Design review of a nanobody against the flagellar export chaperone FliS

The target was FliS from Gammaproteobacteria: MLIAGAQDRIAEARGAMERQQVARQGELVGKAISIVDNLRVSLDHSKGGELAGNLGDLYDYMQRRLVEANATSDPAILAEVHGLLGTVREGWEAIPAEFRHSAT

The starting nanobody, numbered sequentially like the target, was: QVQLVESGGGSVQAGGSLRLSCAASGNSGSRFSAGWFRQAPGKEREGVAALNALDGRTYYADSVKGRFTVSLDNAKNTVYLQMNSLKPEDTALYYCAATYLIRRPGPPYTGLETYWGQGTQVTVSA

The predicted pose of the binder on its target:
Amino acid sequence: MLIAGAQDRIAEARGAMERQQVARQGELVGKAISIVDNLRVSLDHSKGGELAGNLGDLYDYMQRRLVEANATSDPAILAEVHGLLGTVREGWEAIPAEFRHSAT
Amino acid sequence: QVQLVESGGGSVQAGGSLRLSCAASGNSGSRFSAGWFRQAPGKEREGVAALNALDGRTYYADSVKGRFTVSLDNAKNTVYLQMNSLKPEDTALYYCAATYLIRRPGPPYTGLETYWGQGTQVTVSA
């Protein structure tokens, strides 16, 4: 799943950042940015109206934050984007999860 | 803010069909998922059908599988529940719910919100 893949790359980048592996950090952040771009492009094929607007803006924000995280080696920004990706994943599953938790 | 409004409920004899609609009003949202729930008097609310907007996967309660179909019309911003071969035990208040990404002031400029409709009554006579 693309979202989980981006989250994994971000977690790996945080580890590289903590070990001061700047080249590895940049490689992993670059991979996360590429995955987020694929998510954004996929919205264009599924559009039926307003669907791409807010989600596209959120993906654009994530990419800007990932660039900043790498430039400043700031792990808090990586955590922010990891959490935002989690929010998108939860949004996709919120109603199916509520369905599974309903009483029988 | 998004408001969900159900319609299409009513009374029908067993074996009949109804189509429920859940229209969304308001602006600035991307719908991720949607579903239908029902509550009969004296019972707990239960899930009837759900749809994952990412991959189009659908989910149904065993009691309605093969008889009910959930679908989404993005152009009309409407979620449907087609109910066929209705039975008296389908009598309930039917609610729709949907999860949206809503615009907010300040970073990250968005938030995740789940909205519920007020419900539409379905009554199936023997």
């Amino acid at each position: 799943m693309l979202i989980a893949g981006a989250q994994d790359r971000i977690a790996e980048a945080r580890g590289a950042m903590e070990r001061q592996q700047v080249a590895r950090q940049g490689e992993l952040v670059g991979k996360a940015i590429s995955i987020v771009d694929n998510l954004r492009v996929s919205l264009d094929h599924s559009k039926g109206g307003e669907l791409a607007g807010n989600l596209g803006d959120l993906y654009d924000y994530m990419q800007r934050r990932l660039v900043e995280a790498n430039a400043t080696s700031d792990p808090a920004i990586l955590a922010e984007v990891h959490g935002l990706l989690g929010t998108v994943r939860e949004g996709w599953e919120a109603i199916p999860a509520e369905f599974r938790h309903s009483a029988t | 803010q998004v408001q969900l409004v159900e319609s299409g409920g009513g009374s029908v004899q067993a074996g009949g069909s109804l189509r429920l609609s859940c229209a969304a009003s308001g602006n600035s949202g991307s719908r991720f998922s949607a579903g239908w729930f029902r509550q009969a008097p004296g019972k707990e609310r239960e899930g009837v059908a759900a749809l994952n907007a990412l991959d189009g996967r659908t989910y149904y309660a065993d009691s309605v599988k093969g008889r009910f179909t959930v679908s989404l019309d993005n152009a009309k911003n409407t979620v449907y529940l087609q109910m066929n071969s209705l039975k008296p035990e389908d009598t309930a208040l039917y609610y729709c719910a949907a999860t949206y990404l809503i615009r907010r002031p300040g970073p990250p400029y968005t938030g995740l919100e789940t909205y519920w409709g007020q419900g539409t009554q379905v009554t199936v006579s023997a």

Every structure and binding outcome here was predicted, not measured.

The first mutant, with N to R at position 27, A to N at 98 and I to L at 102, was predicted to bind far less tightly than the starting design, which remained the reference. The original residues, in CDR1 and CDR3, had only grazed target E50, I95 and N54, respectively. No reliable pose emerged to explain the loss.

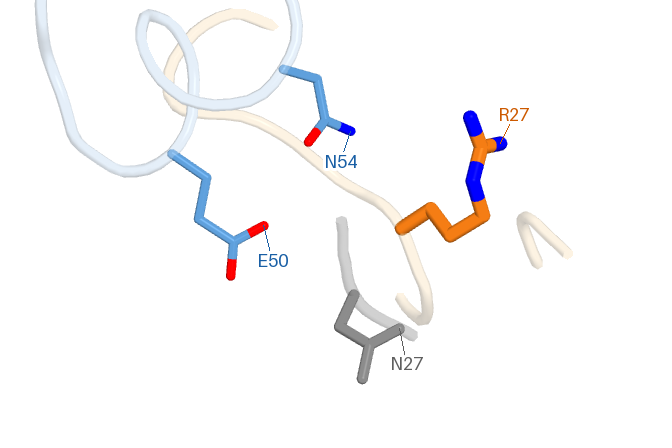
N to R at position 27, overlaid on the earlier pose near target E50 and N54, with the old side chain gray, the new orange and target residues blue. Only one of the repeated predictions is pictured each time, with dashes for its possible hydrogen bonds; only those that persist from model to model count as bonds in the text.

Swapping L to E at position 101 was a predicted loss for binding. This CDR3 leucine had rested against target N54, L55 and L58. A charge may have been unwelcome beside those leucines, though the mutant could not be placed with confidence.

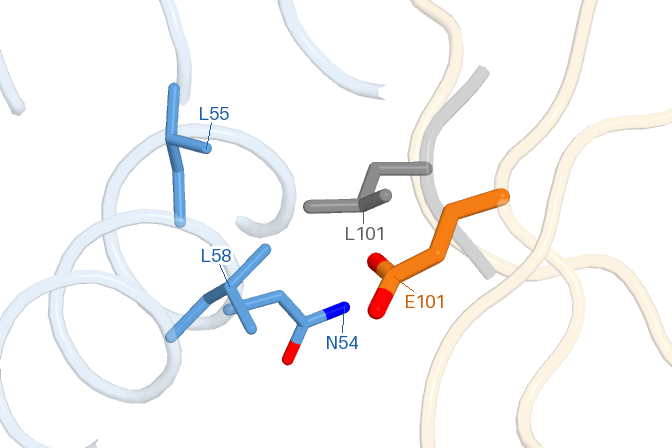
L to E at position 101, with target N54, L55 and L58.

Next came N to Y at position 52, T to I at 99 and L to Y at 112, giving a binder modelled as looser. Binder N52 had hydrogen-bonded to target E93, while binder T99 and L112 lay against target G91. Larger side chains may have crowded that helix, but the pose was uncertain.

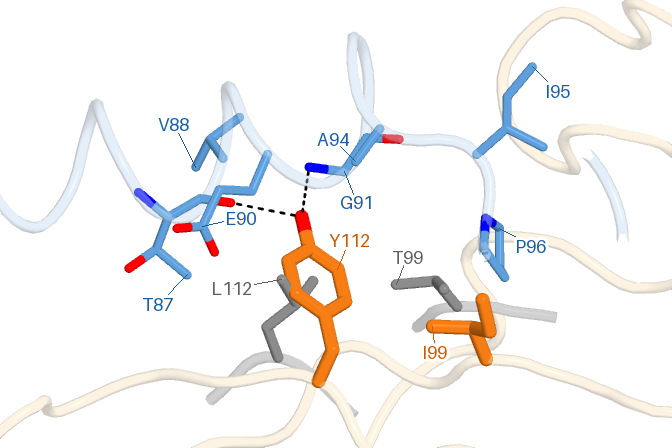
L to Y at position 112 and T to I at 99, with target T87, E90, G91 and A94.

With A to G at position 98, R to L at 104 and T to Y at 110, predicted affinity rose. Binder G98 and L104 made no lasting contact. Where threonine had only brushed the target, Y110 reached target L58, Y61 and L84, suggesting that its ring covered a hydrophobic patch. All three CDR3 swaps entered the reference.

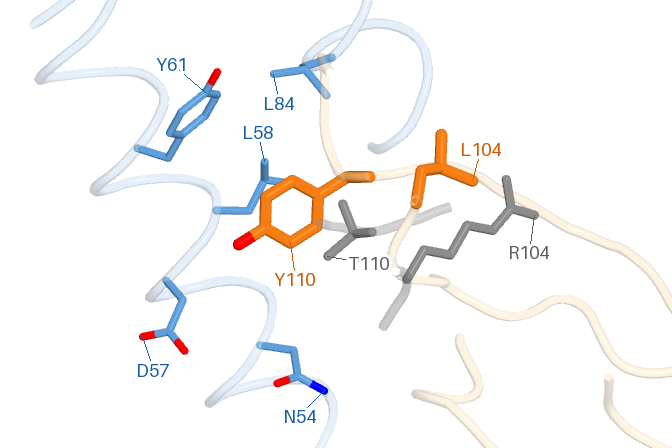
T to Y at position 110 and R to L at 104, with target L58, Y61 and L84.

The mutant with R to I at position 31, Y to S at 59 and L to E at 101 was predicted to bind far more tightly, and became the reference. Binder E101 lay against target L51 and hydrogen-bonded to target N54, while framework R45 regained a salt bridge to target E98. Position 31 stayed peripheral, and 59 lost its contacts. Since glutamate alone had hurt earlier, its value probably depended on the surrounding swaps.

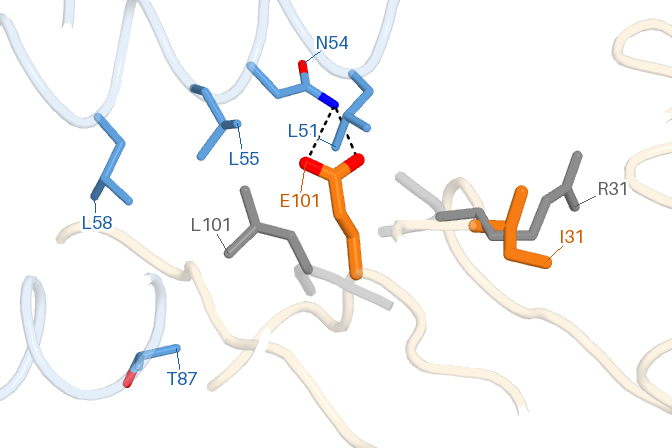
L to E at position 101 and R to I at 31, with target L51, N54 and L55.

Together, N to Y at position 52, A to F at 53 and E to F at 101 were a large computed loss. Binder F101 touched more of the target's leucines but could not keep the hydrogen bond to target N54. The pose shifted and binder R45 lost its salt bridge, perhaps because the added rings did not fit.

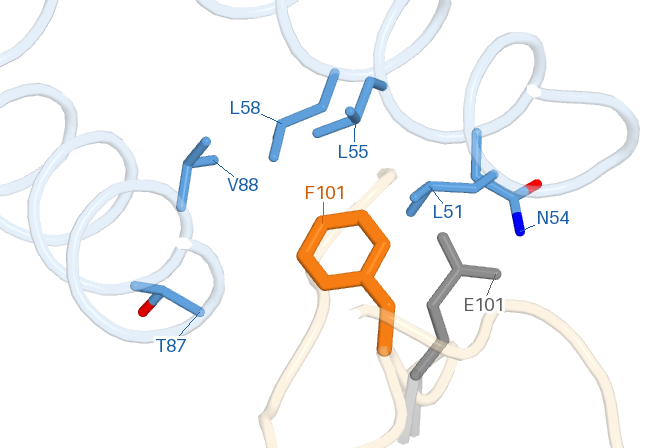
E to F at position 101, with target L51, N54, L55 and L58.

Reverting Y to T at position 110 was evaluated alone, and the result was a far looser binder in the model. Tyrosine had by now settled against target L55 and L58, whereas threonine scarcely reached the surface. This isolated the tyrosine's importance, probably a matter of reach and nonpolar area.

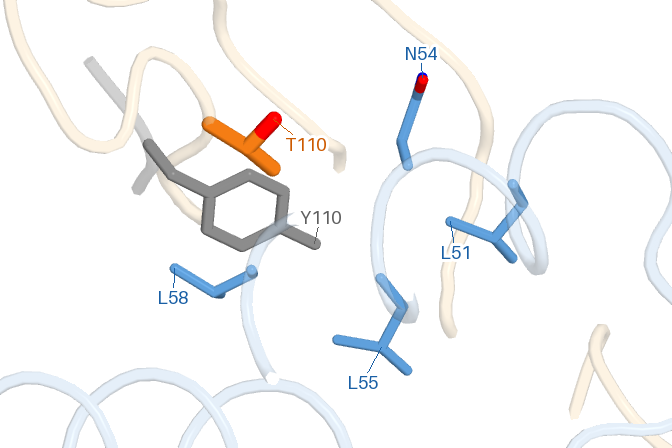
Y to T at position 110, with target N54, L55 and L58.

When F to K at position 32, A to V at 34 and A to M at 97 went in, expected affinity fell sharply. In CDR1, F32 had nestled among target L51, L55, G91 and W92, while both alanines were marginal. Burying lysine there was a plausible cost, though no dependable pose supported that reading.

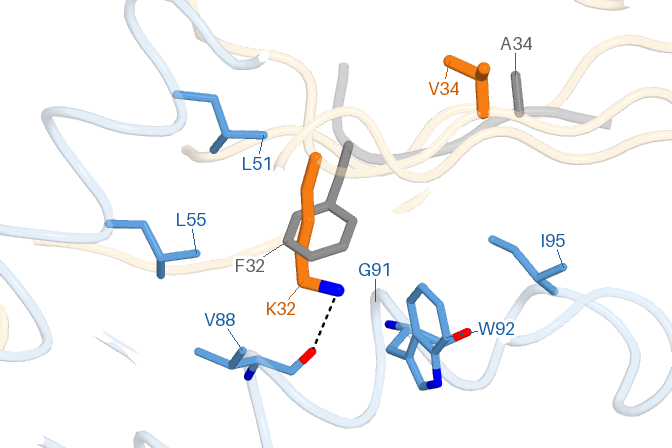
F to K at position 32 and A to V at 34, with target L51, L55, W92 and I95.

The mutant carrying G to Y at position 98, Y to R at 110 and L to F at 112 was modelled as binding much less tightly. Binder R110 traded target L55 and L58 for a hydrogen bond to target N54. Binder F112 gained contacts and Y98 held none, while R45 lost its salt bridge. The new contacts apparently could not replace the old.

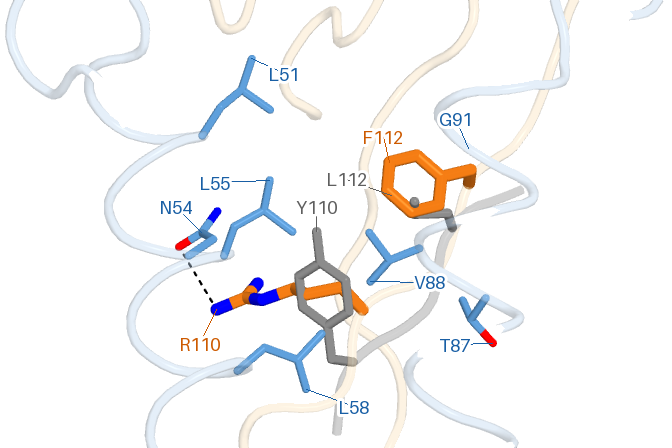
Y to R at position 110 and L to F at 112, with target N54, L55, L58 and T87.

Changing N to F at position 52 was a predicted gain, and was carried into the reference. This CDR2 residue kept its contact with target W92 and added target P96. Aromatic rings pack well against tryptophan and proline, which likely explained the benefit.

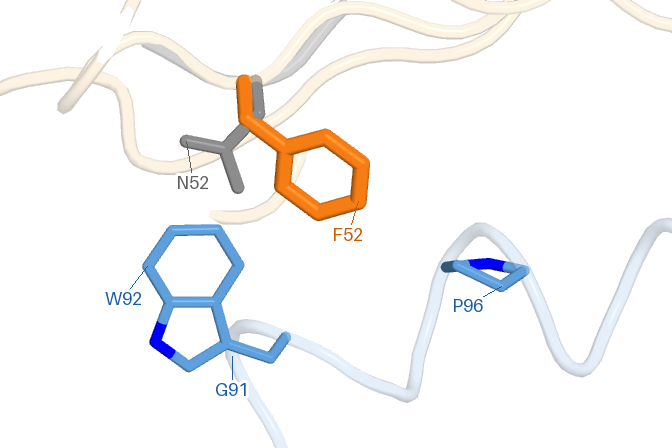
N to F at position 52, with target G91, W92 and P96.

The next swap, I to G at position 31, gave a much looser predicted binder. Both residues merely skimmed target L51, so local contacts did not explain it, although framework E44 lost touch with target S102. Glycine may have made CDR1 too flexible.

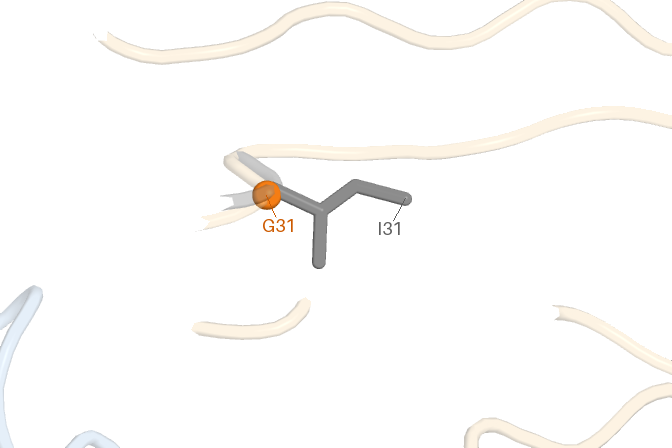
I to G at position 31, with no target residue near enough to draw.

With A to V at position 53, E to L at 101 and Y to V at 110, computed affinity dropped steeply. Binder V53 gained contact with target L51, but position 101 lost its hydrogen bond and binder V110 reached only target L58. Hydrophobic character alone seemed insufficient.

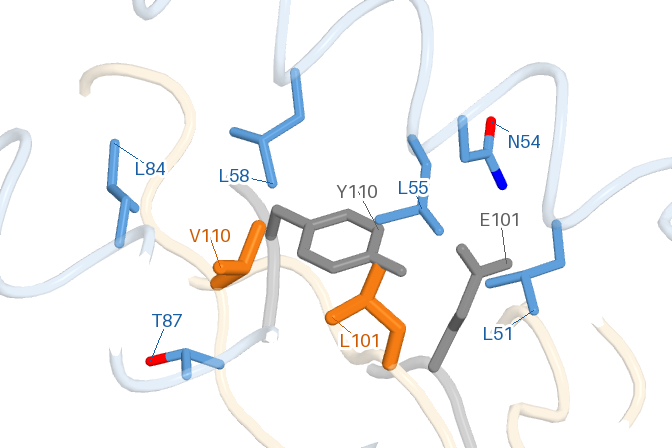
Y to V at position 110 and E to L at 101, with target L51, N54, L55 and L58.

The mutant combining S to R at position 30, F to I at 52 and L to D at 54 was predicted to bind far more weakly. Binder L54 had sat among target L43, L51, A52, L55 and W92, with a backbone hydrogen bond to target G48. Aspartate kept only target L51, and binder I52 lost target P96. A new salt bridge from binder R30 to target E50 apparently could not offset the lost packing.

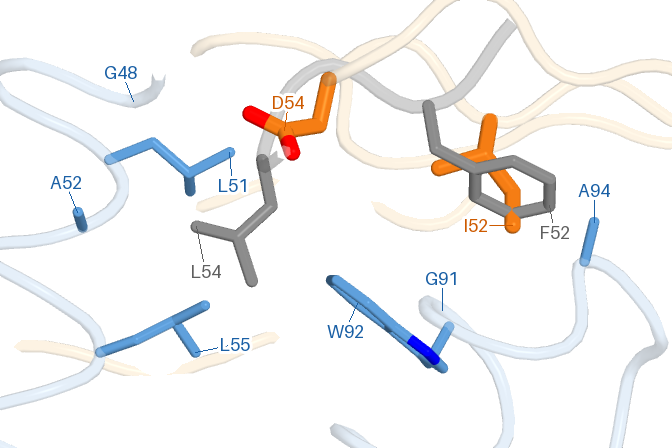
L to D at position 54 and F to I at 52, with target G48, L51, L55 and W92.

On its own, L to P at position 112 was a heavy loss for modelled binding. Leucine had leaned on target T87, and the mutant found no trustworthy pose. Proline restricts the backbone and may have distorted CDR3.

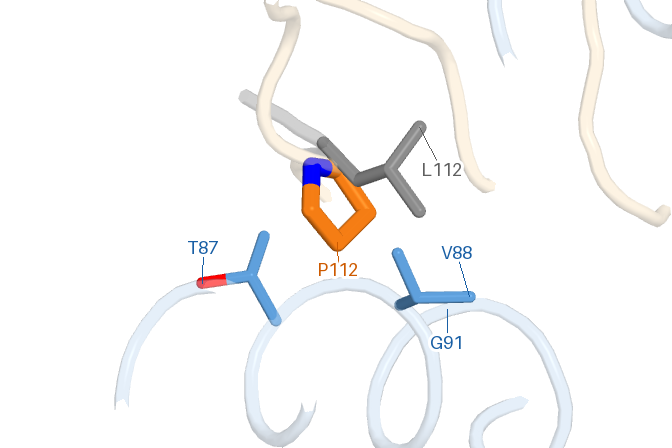
L to P at position 112, with target T87, V88 and G91.

Evaluated together, F to I at position 32, F to N at 52 and L to A at 54 yielded a binder expected to be far looser. Binder I32 lost target G91, binder N52 hardly met target W92, and binder A54 retained only that tryptophan. The smaller side chains probably left this hydrophobic surface underfilled.

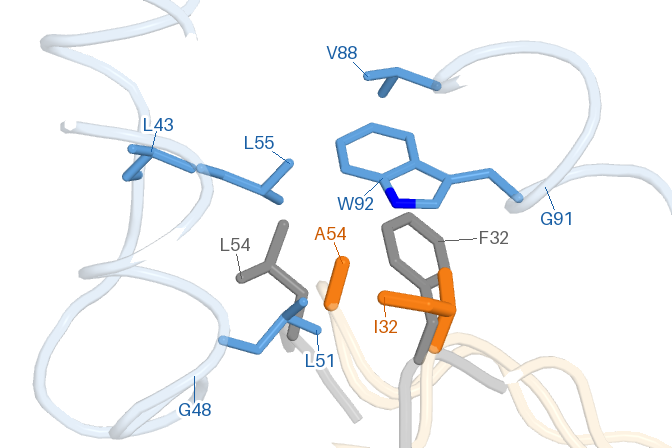
L to A at position 54 and F to I at 32, with target L43, L51, L55 and W92.

Introducing S to G at position 33, E to S at 101 and P to I at 108 greatly lowered predicted affinity. Binder S33 had hydrogen-bonded to the backbone of target G91, and binder P108 had covered target L58, Y61 and L84. With E101 also replaced and the pose unresolved, no one swap could be blamed.

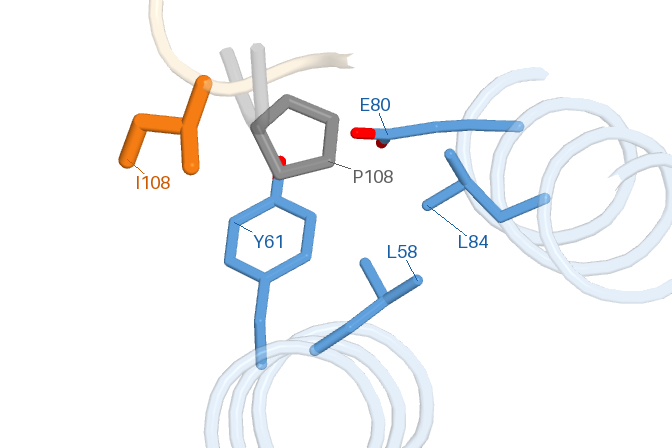
P to I at position 108, with target L58, Y61, E80 and L84.

The mutant with E to Q at position 101 was computed to bind far less tightly. Glutamine preserved the contacts with target L51 and N54, hydrogen bond included, so these did not explain the drop. The negative charge may have mattered.

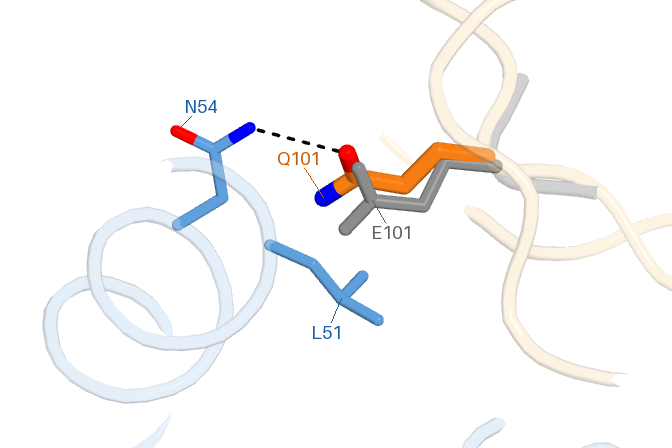
E to Q at position 101, with target L51 and N54.

The best design was the reference carrying I31, F52, S59, G98, E101, L104 and Y110, predicted to bind far more tightly than the start: QVQLVESGGGSVQAGGSLRLSCAASGNSGSIFSAGWFRQAPGKEREGVAALFALDGRTSYADSVKGRFTVSLDNAKNTVYLQMNSLKPEDTALYYCAGTYEIRLPGPPYYGLETYWGQGTQVTVSA

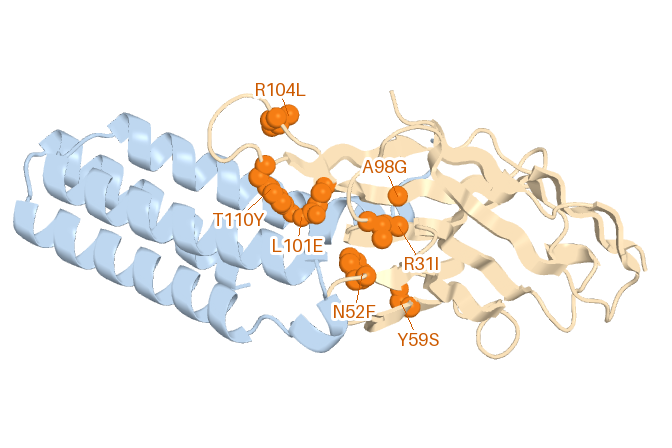
The final complex, with the target pale blue, the binder pale orange and side chains changed from the start as orange spheres.

Overall, the predictions favored well-fitted hydrophobic side chains against the target's helices: binder F32, F52 and L54 around target W92, and binder P108 and Y110 beside target L58, with binder L112 on target T87. The favored polar contacts joined binder S33 to target G91, framework R45 to target E98 and, in the later designs only, binder E101 to target N54. Framework F37 and W116 also met target E98 but, like R45, were never varied.

Single swaps argued against glycine at binder position 31, glutamine at 101, threonine at 110 and proline at 112. Less directly, combined swaps argued against charged or smaller residues at 32 and 54, and against adding bulk at several interface positions at once.